How do you cover a greasy patch of protein when charged side chains stand all around it? That was the problem posed by this site on an ORC1/DEAH AAA+ ATPase domain-containing protein, where helices presented leucine, valine, alanine and phenylalanine right beside acids and bases.

Here is the target: MSIDQIRSHFGFTKMPFTKEISPSDLHPNQGRLEAVARIGFLVDESAIGVITGEVGSGKTVAVRKAVSLLEPSRHSIIYLANPALGTKGIYSGIVSHLGESPCFYKTPLISQTISLLASESEKGRKVVVVCDEAHLLEGSQLEELRFLTNSDMDSSSSFALVLVGQPNLKARLRLGTFSALEPRISLRYSVPPMKSEETKSYTLHHLKLAGRTDALFSDEALGLIHQVSRGLPRAVNNLARQALIATFANKSAIVDEKSARQAISEVDSE

And here is the 68-residue minibinder we start from: MTREELKEAFKENGISEDAFEFTIYFFNAVKDPGGKDLFIEIMLKFYKENKGVSDEFLKQVEDYFQSQ

Folding the sequences together gives this model.
């Protein structure tokens, strides 16, 4: 069963329910729009913010959307995915993103990092550091963040810090050794799951992007997808794709409750 | 009201030029009219709760974006 066969069956110009969408085409649900707006404000204030959400909540997509809306001539975006950091420190990540080789010893590395951040500010660029998967940061990496923010004499400094992670990130920031970072956090937002009506709108939005403006999914199918996904966009995408596959396999034109139940069974067996 | 007049209103209420530009760009990047309305509501609530701006400012902002 090929993607081309499914596209042909439904008349899609591209496969729906993928993460490959333009920032301008992002579904305007409450959680995404709120996260984007708050990140824009955070960046303006050169503040520290925490964006949380469950796996598949769309928190990363919202952050990427927000930074994509920042004027490139006035902003320098440093996106640090935790898998890319590995055992590396935050300072090394920043230096590497700005195009230099990180110093081996910590004292010159700290100086190098501060100098590079100052250089971006001198170019008229506000630096935005995004630490994705921040709930996975080691204690040493969190200390690097605390030290970097404490060495700034003015809280309205030339860089903003966005910590993005799962809900346990908030609890970790309250733990003893990291309590010094928490008071500097000016903005917090938990990306909620989509409400039932938002799941329906989200599904129609993605079908529209794929060339279908009509009701391809029944209300019953959408209700089941919402219930099982718990309104999490990644889960909605997975279930909707599987429901399309089931509908194709059944040689049906409409994604009905039967196809949605089949999709649920397939996702659960994976 | 013009874009420049709105920009001055933002400045008078302690909101930077960068925040103003981001707001304009984000509004224009949301293609869906319902999404634009939702964005306006979210932004106005955020400024009221976090910047302590006047109700007069919030009304000016709302009126501007609704006319777009």
């Amino acid at each position: 069963m090929s993607i081309d066969q499914i596209r042909s069956h439904f008349g899609f110009t591209k496969m729906p329910f993928t993460k490959e969408i333009s920032p301008s085409d992002l579904h305007p649900n409450q959680g995404r729009l709120e996260a984007v707006a708050r990140i824009g404000f955070l960046v303006d204030e050169s503040a520290i913010g925490v964006i949380t959400g469950e796996v598949g909540s769309g928190k990363t997509v919202a952050v990427r959307k927000a930074v994509s809306l920042l004027e490139p001539s006035r902003h320098s975006i440093i996106y640090l995915a935790n898998p890319a950091l590995g055992t590396k420190g935050i300072y090394s990540g920043i230096v590497s993103h700005l195009g230099e080789s990180p110093c081996f010893y910590k004292t010159p590395l700290i100086s190098q990092t501060i100098s590079l951040l100052a250089s971006e500010s001198e170019k008229g660029r506000k630096v935005v550091v995004v630490c994705d998967e921040a709930h996975l940061l080691e204690g040493s990496q969190l200390e690097e963040l605390r030290f970097l923010t404490n060495s700034d004499m003015d809280s309205s400094s030339s860089f903003a810090l966005v910590l993005v992670g799962q809900p346990n990130l908030k609890a970790r920031l309250r733990l003893g050794t990291f309590s010094a970072l928490e008071p500097r956090i000016s903005l917090r937002y938990s990306v909620p799951p989509m409400k039932s009506e938002e799941t329906k709108s989200y599904t129609l939005h993605h079908l529209k992007l794929a060339g279908r403006t009509d009701a391809l999914f029944s209300d019953e199918a959408l209700g089941l997808i919402h219930q099982v996904s718990r309104g999490l966009p990644r889960a909605v995408n997975n279930l909707a794709r599987q429901a399309l596959i089931a509908t194709f396999a059944n040689k049906s034109a409409i994604v009905d409750e039967k196809s949605a139940r089949q999709a649920i069974s397939e996702v659960d067996s994976e | 009201m013009t874009r420049e007049e709105l920009k001055e209103a933002f400045k008078e209420n302690g909101i930077s030029e960068d925040a103003f530009e981001f707001t304009i760009y984000f509004f224009n990047a949301v293609k869906d009219p319902g999404g634009k309305d939702l964005f306006i509501e979210i932004m106005l609530k955020f400024y009221k709760e976090n910047k302590g701006v006047s109700d007069e400012f919030l009304k000016q902002v709302e009126d501007y974006f609704q006319s777009q």

The binder met the site mainly through its second and third helices. Each mutant was made from the best design so far, which I'll call the incumbent, and compared with it. Every structure and every effect on binding was computed, and none was measured.

## A29L

Ala29, on the binder's second helix, only grazed the target's Ser24, Lys65 and Leu69. Per the model, binding moved downward after A29L, and the starting design remained the incumbent. The mutant could not be placed reliably, so crowding by the larger leucine is only a guess.

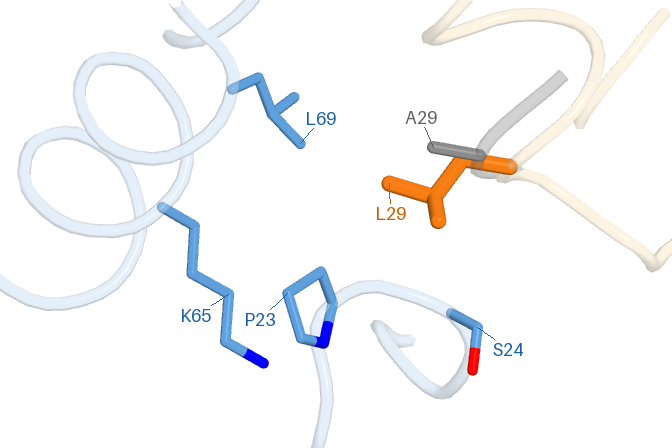
A29L near target Ser24, Lys65 and Leu69, with the old side chain in gray, the new one in orange and target residues in blue. These views use one predicted model apiece and draw its polar contacts as dashes; the discussion ignores those that don't recur across predictions.

## D32V

Binder Asp32 sat in a loop, resting against target Pro28. Introduced there, D32V compromised the predicted affinity and was dropped. You might expect valine to suit a proline neighbor, but no trustworthy arrangement of the complex emerged, so contacts cannot explain the loss.

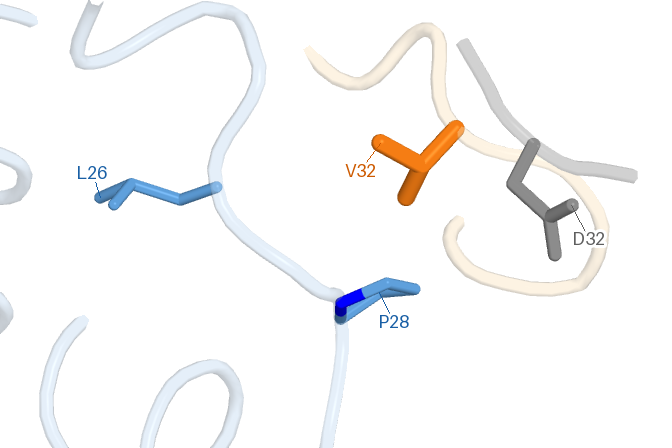
D32V beside target Leu26 and Pro28.

## I42N

On the binder's third helix, Ile42 lay against target Leu33 and Glu34. I42N was a probable impairment, and a large one, so isoleucine stayed. The model settled on no dependable pose, though a polar amide would plausibly be a poor partner for the target's leucine.

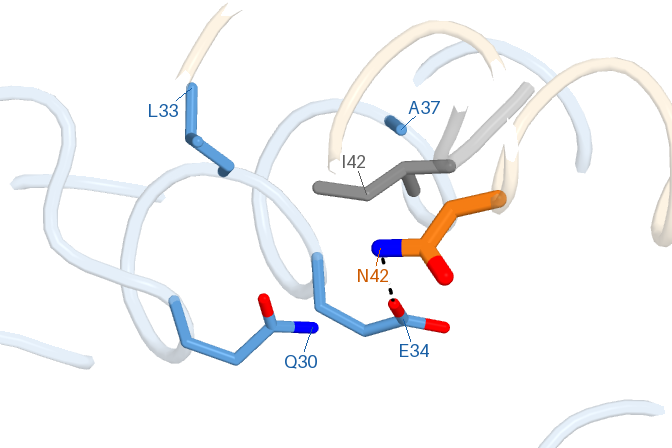
I42N with target Gln30, Leu33, Glu34 and Ala37.

## G35I

Gly35, earlier in the same helix, just brushed target Pro28 and Leu33. With G35I, modelled binding fell below the incumbent's, and glycine was retained. Perhaps there was no room for a branched side chain, but the mutant's placement was too uncertain to tell.

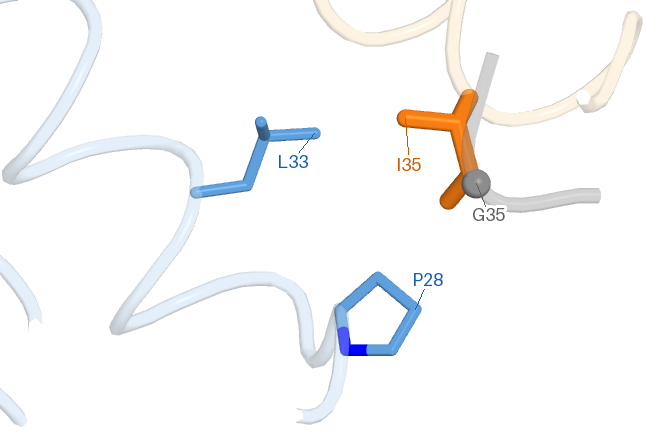
G35I next to target Pro28 and Leu33.

## L38Y

The binder's Leu38, also on the third helix, leaned on target Gln30 and Leu33. L38Y gave a weaker predicted affinity and was set aside. Tyrosine may have been too bulky or too polar here, although again there was no reliable structure to inspect.

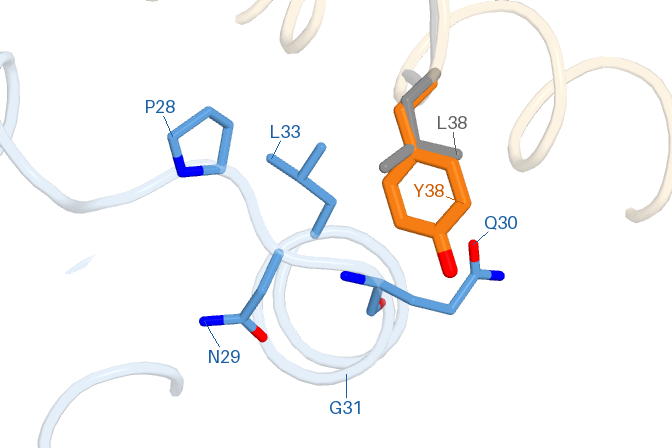
L38Y laid onto the earlier design's pose, near target Asn29, Gln30 and Leu33.

## F46L

Farther along that helix, binder Phe46 touched target Phe41 and Leu187. The verdict on F46L was a probable improvement, by a wide margin, and this mutant became the incumbent.

Leucine gave up Leu187 and settled against target Ala37, Arg38 and Phe41. Elsewhere, binder Asp18 packed against target Arg74, binder Glu21 formed a salt bridge with that arginine, and binder Leu38 reached target Asn29. My reading is that the smaller side chain let the whole binder seat better.

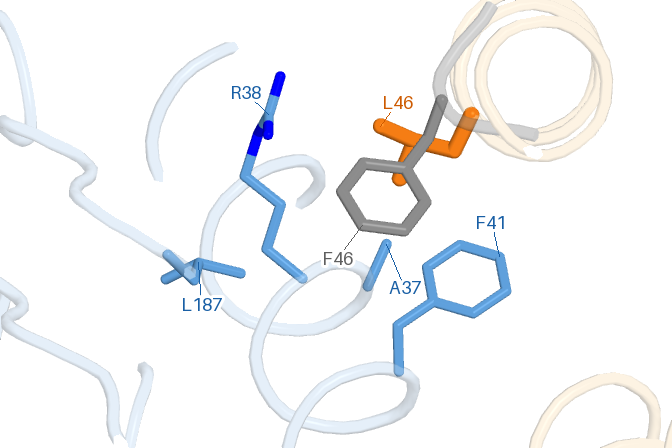
F46L among target Ala37, Arg38, Phe41 and Leu187.

## I42A

In this new incumbent, Ile42 contacted target Gln30, Leu33 and Glu34. After I42A, computed binding dropped steeply, and the mutation was discarded. Alanine reached only Glu34, and binder Glu21 lost its bridge to target Arg74. A methyl group was probably too short to cover the surface that isoleucine had buried.

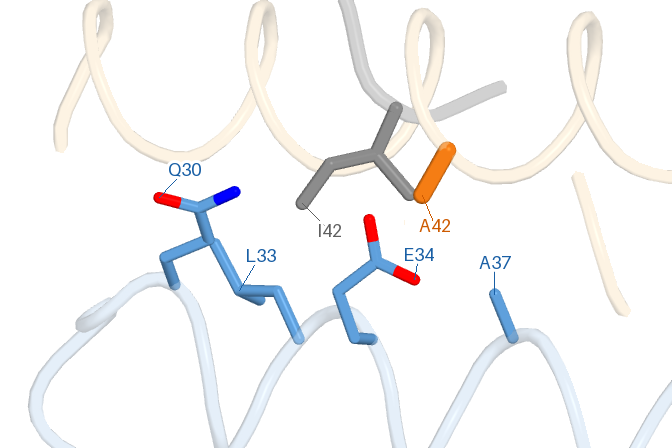
I42A facing target Gln30, Leu33, Glu34 and Ala37.

## Y25K

Tyr25, on the binder's second helix, rested on target Leu69. Introducing Y25K improved the predicted affinity, and it joined F46L in the incumbent.

Lysine kept the Leu69 contact and added a salt bridge to target Glu71. Meanwhile, binder Glu21 lost both an unfavorable approach to Glu71 and its bridge to target Arg74. Lysine likely suited this border because it offers a hydrocarbon stem to the leucine and a positive tip to the acid.

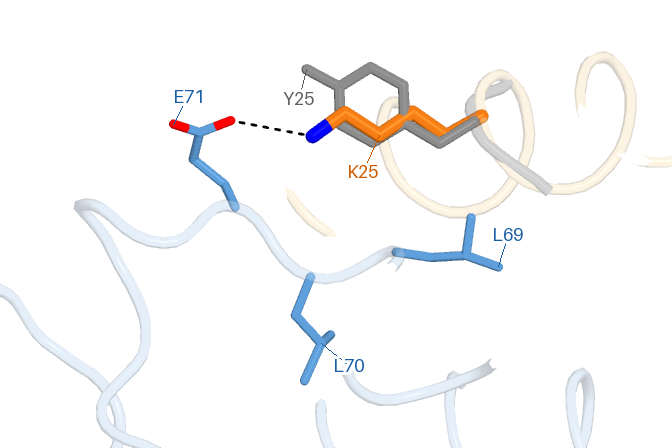
Y25K alongside target Leu69, Leu70 and Glu71.

## D18W

Binder Asp18, on the second helix, lay against target Arg74 and paired with its charge. D18W was probably a wash, so the incumbent stood.

Tryptophan spread over target Gly40, Val43, Asp44, Leu70 and His75, hydrogen bonding to the histidine. But the Arg74 salt bridge went, as did the one between binder Lys25 and target Glu71. The added packing seems to have roughly paid for the lost charge pairs.

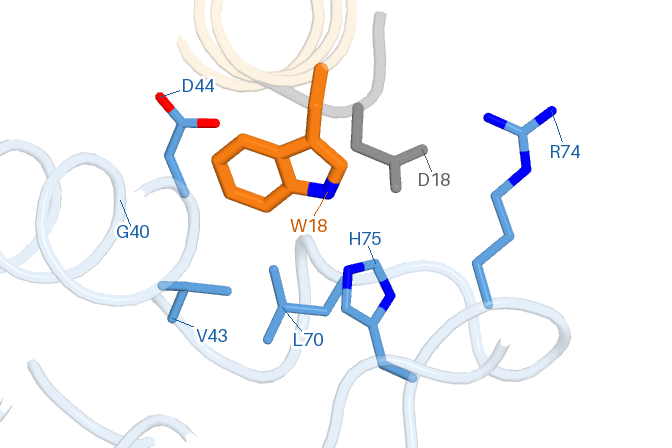
D18W with target Gly40, Val43, Asp44, Leu70, Arg74 and His75.

## I42N in a different background

I42N came up again, now alongside Leu46 and Lys25, replacing the isoleucine that touched target Gln30, Leu33 and Glu34. Per the model, binding moved sharply downward, and Ile42 was kept.

This time there was a pose to examine. Asparagine hydrogen bonded to Gln30 and still met Glu34, but it left Leu33, and binder Lys45 lost its salt bridge to Glu34. Apparently the hydrogen bond could not replace hydrophobic burial.

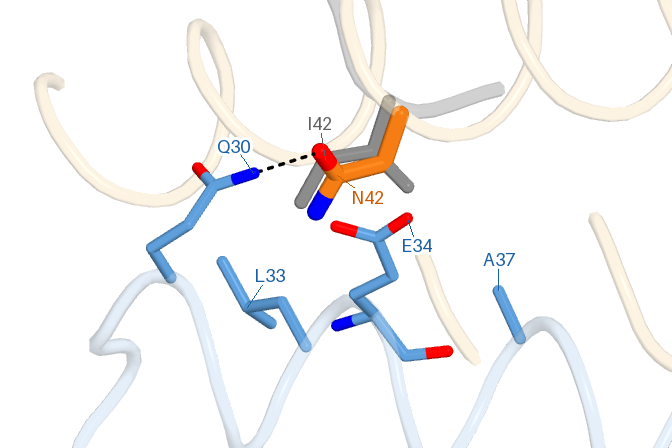
I42N amid target Gln30, Leu33, Glu34 and Ala37.

## F22L

From the binder's second helix, Phe22 reached target Val36, Gly40, Ala66, Leu69 and Leu70. F22L severely compromised the expected affinity and went no further. Leucine held only Gly40 and Leu70, and nearby binder Phe26 came away from target Leu33 and Ala37. Notice that this same substitution had helped at position 46. Here, the hollow seemed to need the full ring.

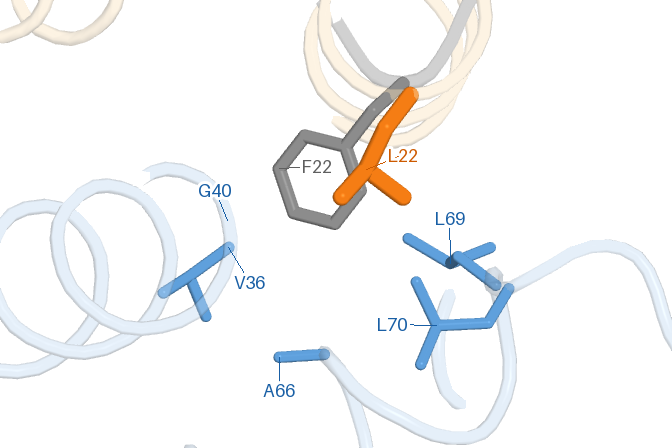
F22L surrounded by target Val36, Gly40, Ala66, Leu69 and Leu70.

## R3E

Arg3, on the binder's first helix, had no lasting contact with the target. The forecast for R3E was little change, and arginine stayed. Glutamate found no steady partner either, which presumably explains why a charge reversal mattered so little.

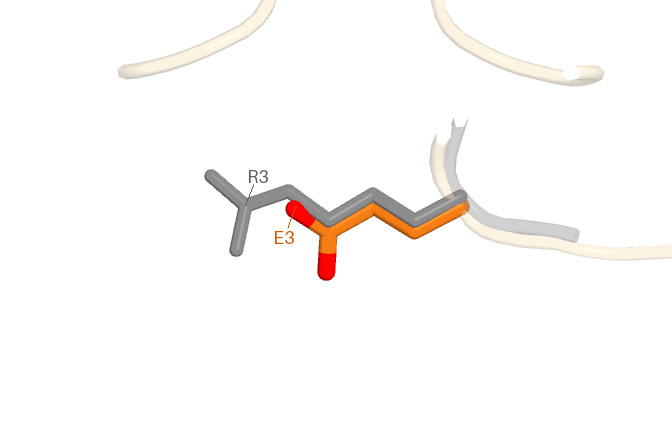
R3E, with no target residue close enough to draw.

## I42K

Back on the third helix, I42K put a positive charge where binder Ile42 met target Gln30, Leu33 and Glu34. Modelled binding declined, leaving the incumbent in place.

Lysine made a salt bridge to Glu34, but binder Lys45 lost its own bridge to that glutamate, and position 42 no longer touched Gln30 or Leu33. The mutant appears to have swapped one charge pair for another while giving up packing.

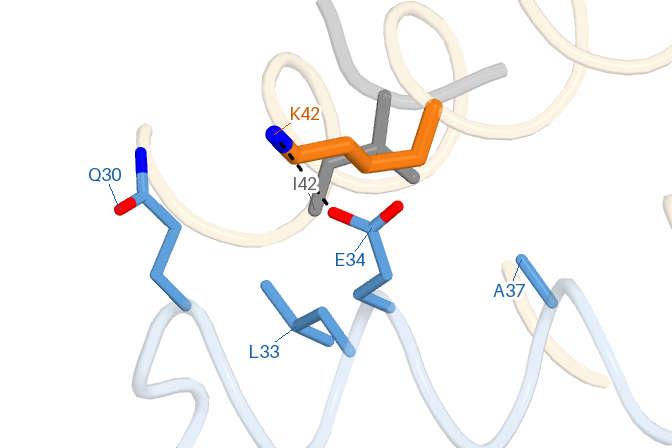
I42K opposite target Gln30, Leu33, Glu34 and Ala37.

## L46F

Binder Leu46 was nestled against target Ala37, Arg38 and Phe41. Restoring the original ring with L46F lowered the predicted affinity, so leucine remained. Phenylalanine kept Arg38 and Phe41 but missed Ala37, and binder Lys45 drew away from both target Glu34 and Arg38. That supports the idea that leucine fitted more closely against this target helix.

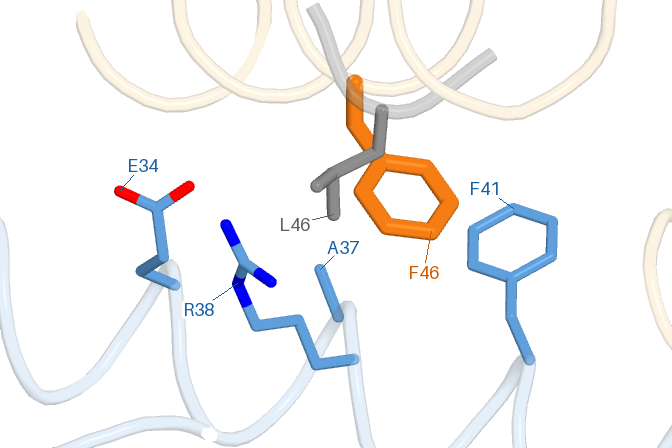
L46F with target Glu34, Ala37, Arg38 and Phe41.

## A19L

Ala19, on the binder's second helix, touched only target Asp44. A19L came out as a probable improvement and was carried forward with F46L and Y25K. Leucine kept Asp44 and extended to target Phe41, while binder Met43 gained contact with target Ala37. The longer side chain likely buried more of the Phe41 ring.

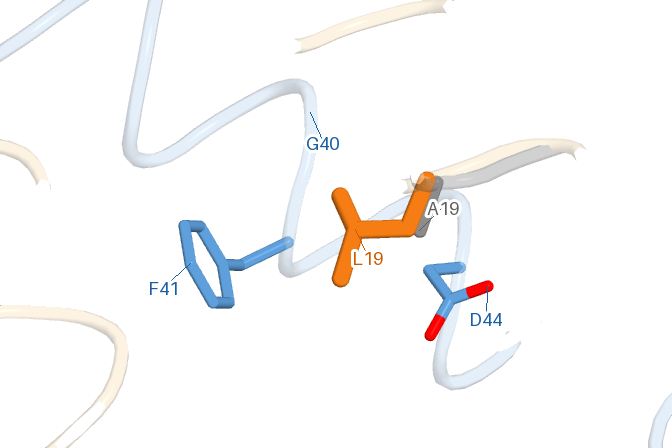
A19L near target Gly40, Phe41 and Asp44.

## L19N

What if that leucine, lying against target Phe41 and Asp44, became something polar of similar size? After L19N, the model's estimate of binding went down, and Leu19 stayed.

Asparagine hydrogen bonded to the backbone of target Gly40 and still touched Asp44. However, both it and binder Asn50 lost Phe41. Even a new salt bridge from binder Glu49 to target Arg38 did not compensate, suggesting that nonpolar cover for the ring mattered more.

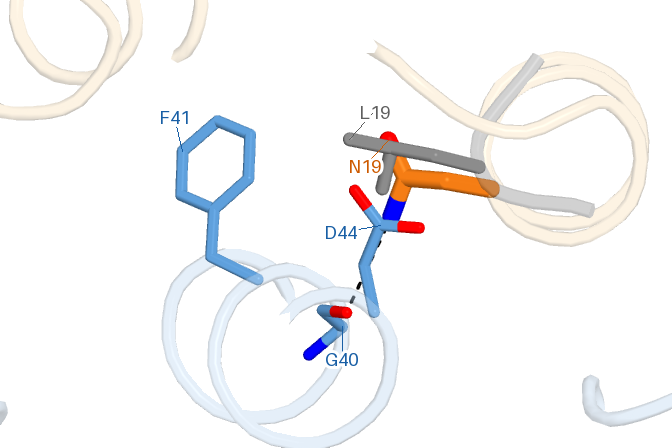
L19N beside target Gly40, Phe41 and Asp44.

## Y47F

Tyr47, on the binder's third helix, also pressed against target Phe41. With Y47F, predicted affinity was conserved, and the incumbent kept its tyrosine. Phenylalanine made the same contact, although binder Met43 slipped off target Ala37. The hydroxyl probably contributed little.

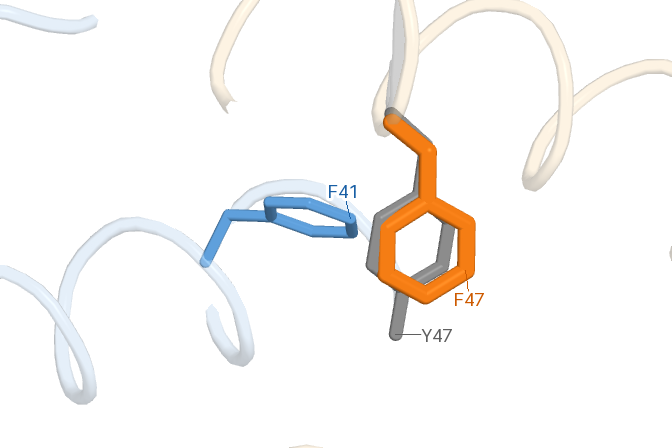
Y47F against target Phe41.

## K11R

Lys11, on the binder's first helix, made no persistent contact with the target. K11R was a probable wash and was not adopted. Arginine preserved the charge and likewise stayed out of the interface, so there was little reason to expect a difference.

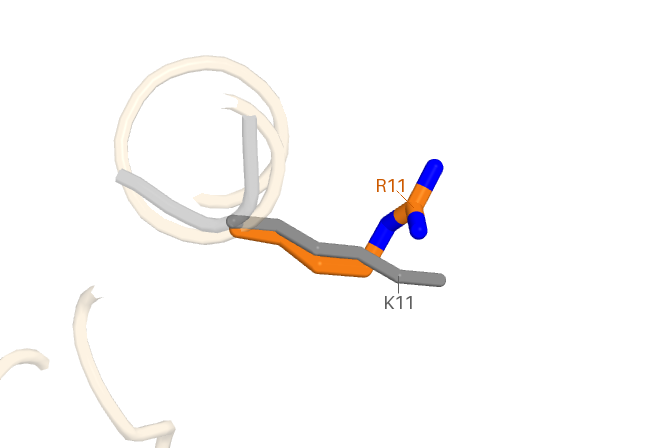
K11R, with no target residue near enough to be shown.

## The design and the site

The best design of the series carried A19L, Y25K and F46L. Its predicted binding was far better than that of the start, and its interface was modelled with confidence.

Here is its sequence: MTREELKEAFKENGISEDLFEFTIKFFNAVKDPGGKDLFIEIMLKLYKENKGVSDEFLKQVEDYFQSQ

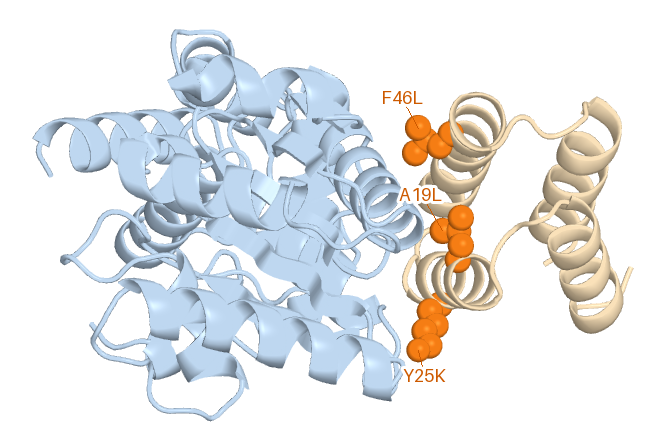
The whole final complex, with the target in pale blue, the binder in pale orange and the side chains changed by A19L, Y25K and F46L as orange spheres.

So what did this target want? Above all, the predictions favored hydrophobic side chains of a fitting size. At binder position 22, that meant a phenylalanine spanning target Val36 to Leu69 and Leu70. At 42, it meant an isoleucine on target Leu33. Around target Phe41, it meant leucines at binder positions 19 and 46, with either tyrosine or phenylalanine at 47. Binder Phe26 and Leu38 extended the nonpolar face, though Phe26 was never varied.

At the rim, the predictions favored a lysine at binder position 25, able to lie on target Leu69 and pair with Glu71. Binder Asp18 paired with target Arg74, though tryptophan did about as well there. The untested binder Lys51 paired with target Asp44 and Glu45, and the mutations on the first helix made little difference.

The predictions argued against shrinking binder residues 22 or 42, against a ring at 46, and against the bulkier residues tried at 29, 35 and 38 or a valine at 32. They also disfavored polar replacements at 19 and 42, even when those made a new hydrogen bond or salt bridge. Going by the model, you would fill the hydrophobic center first and place your charges around its edge.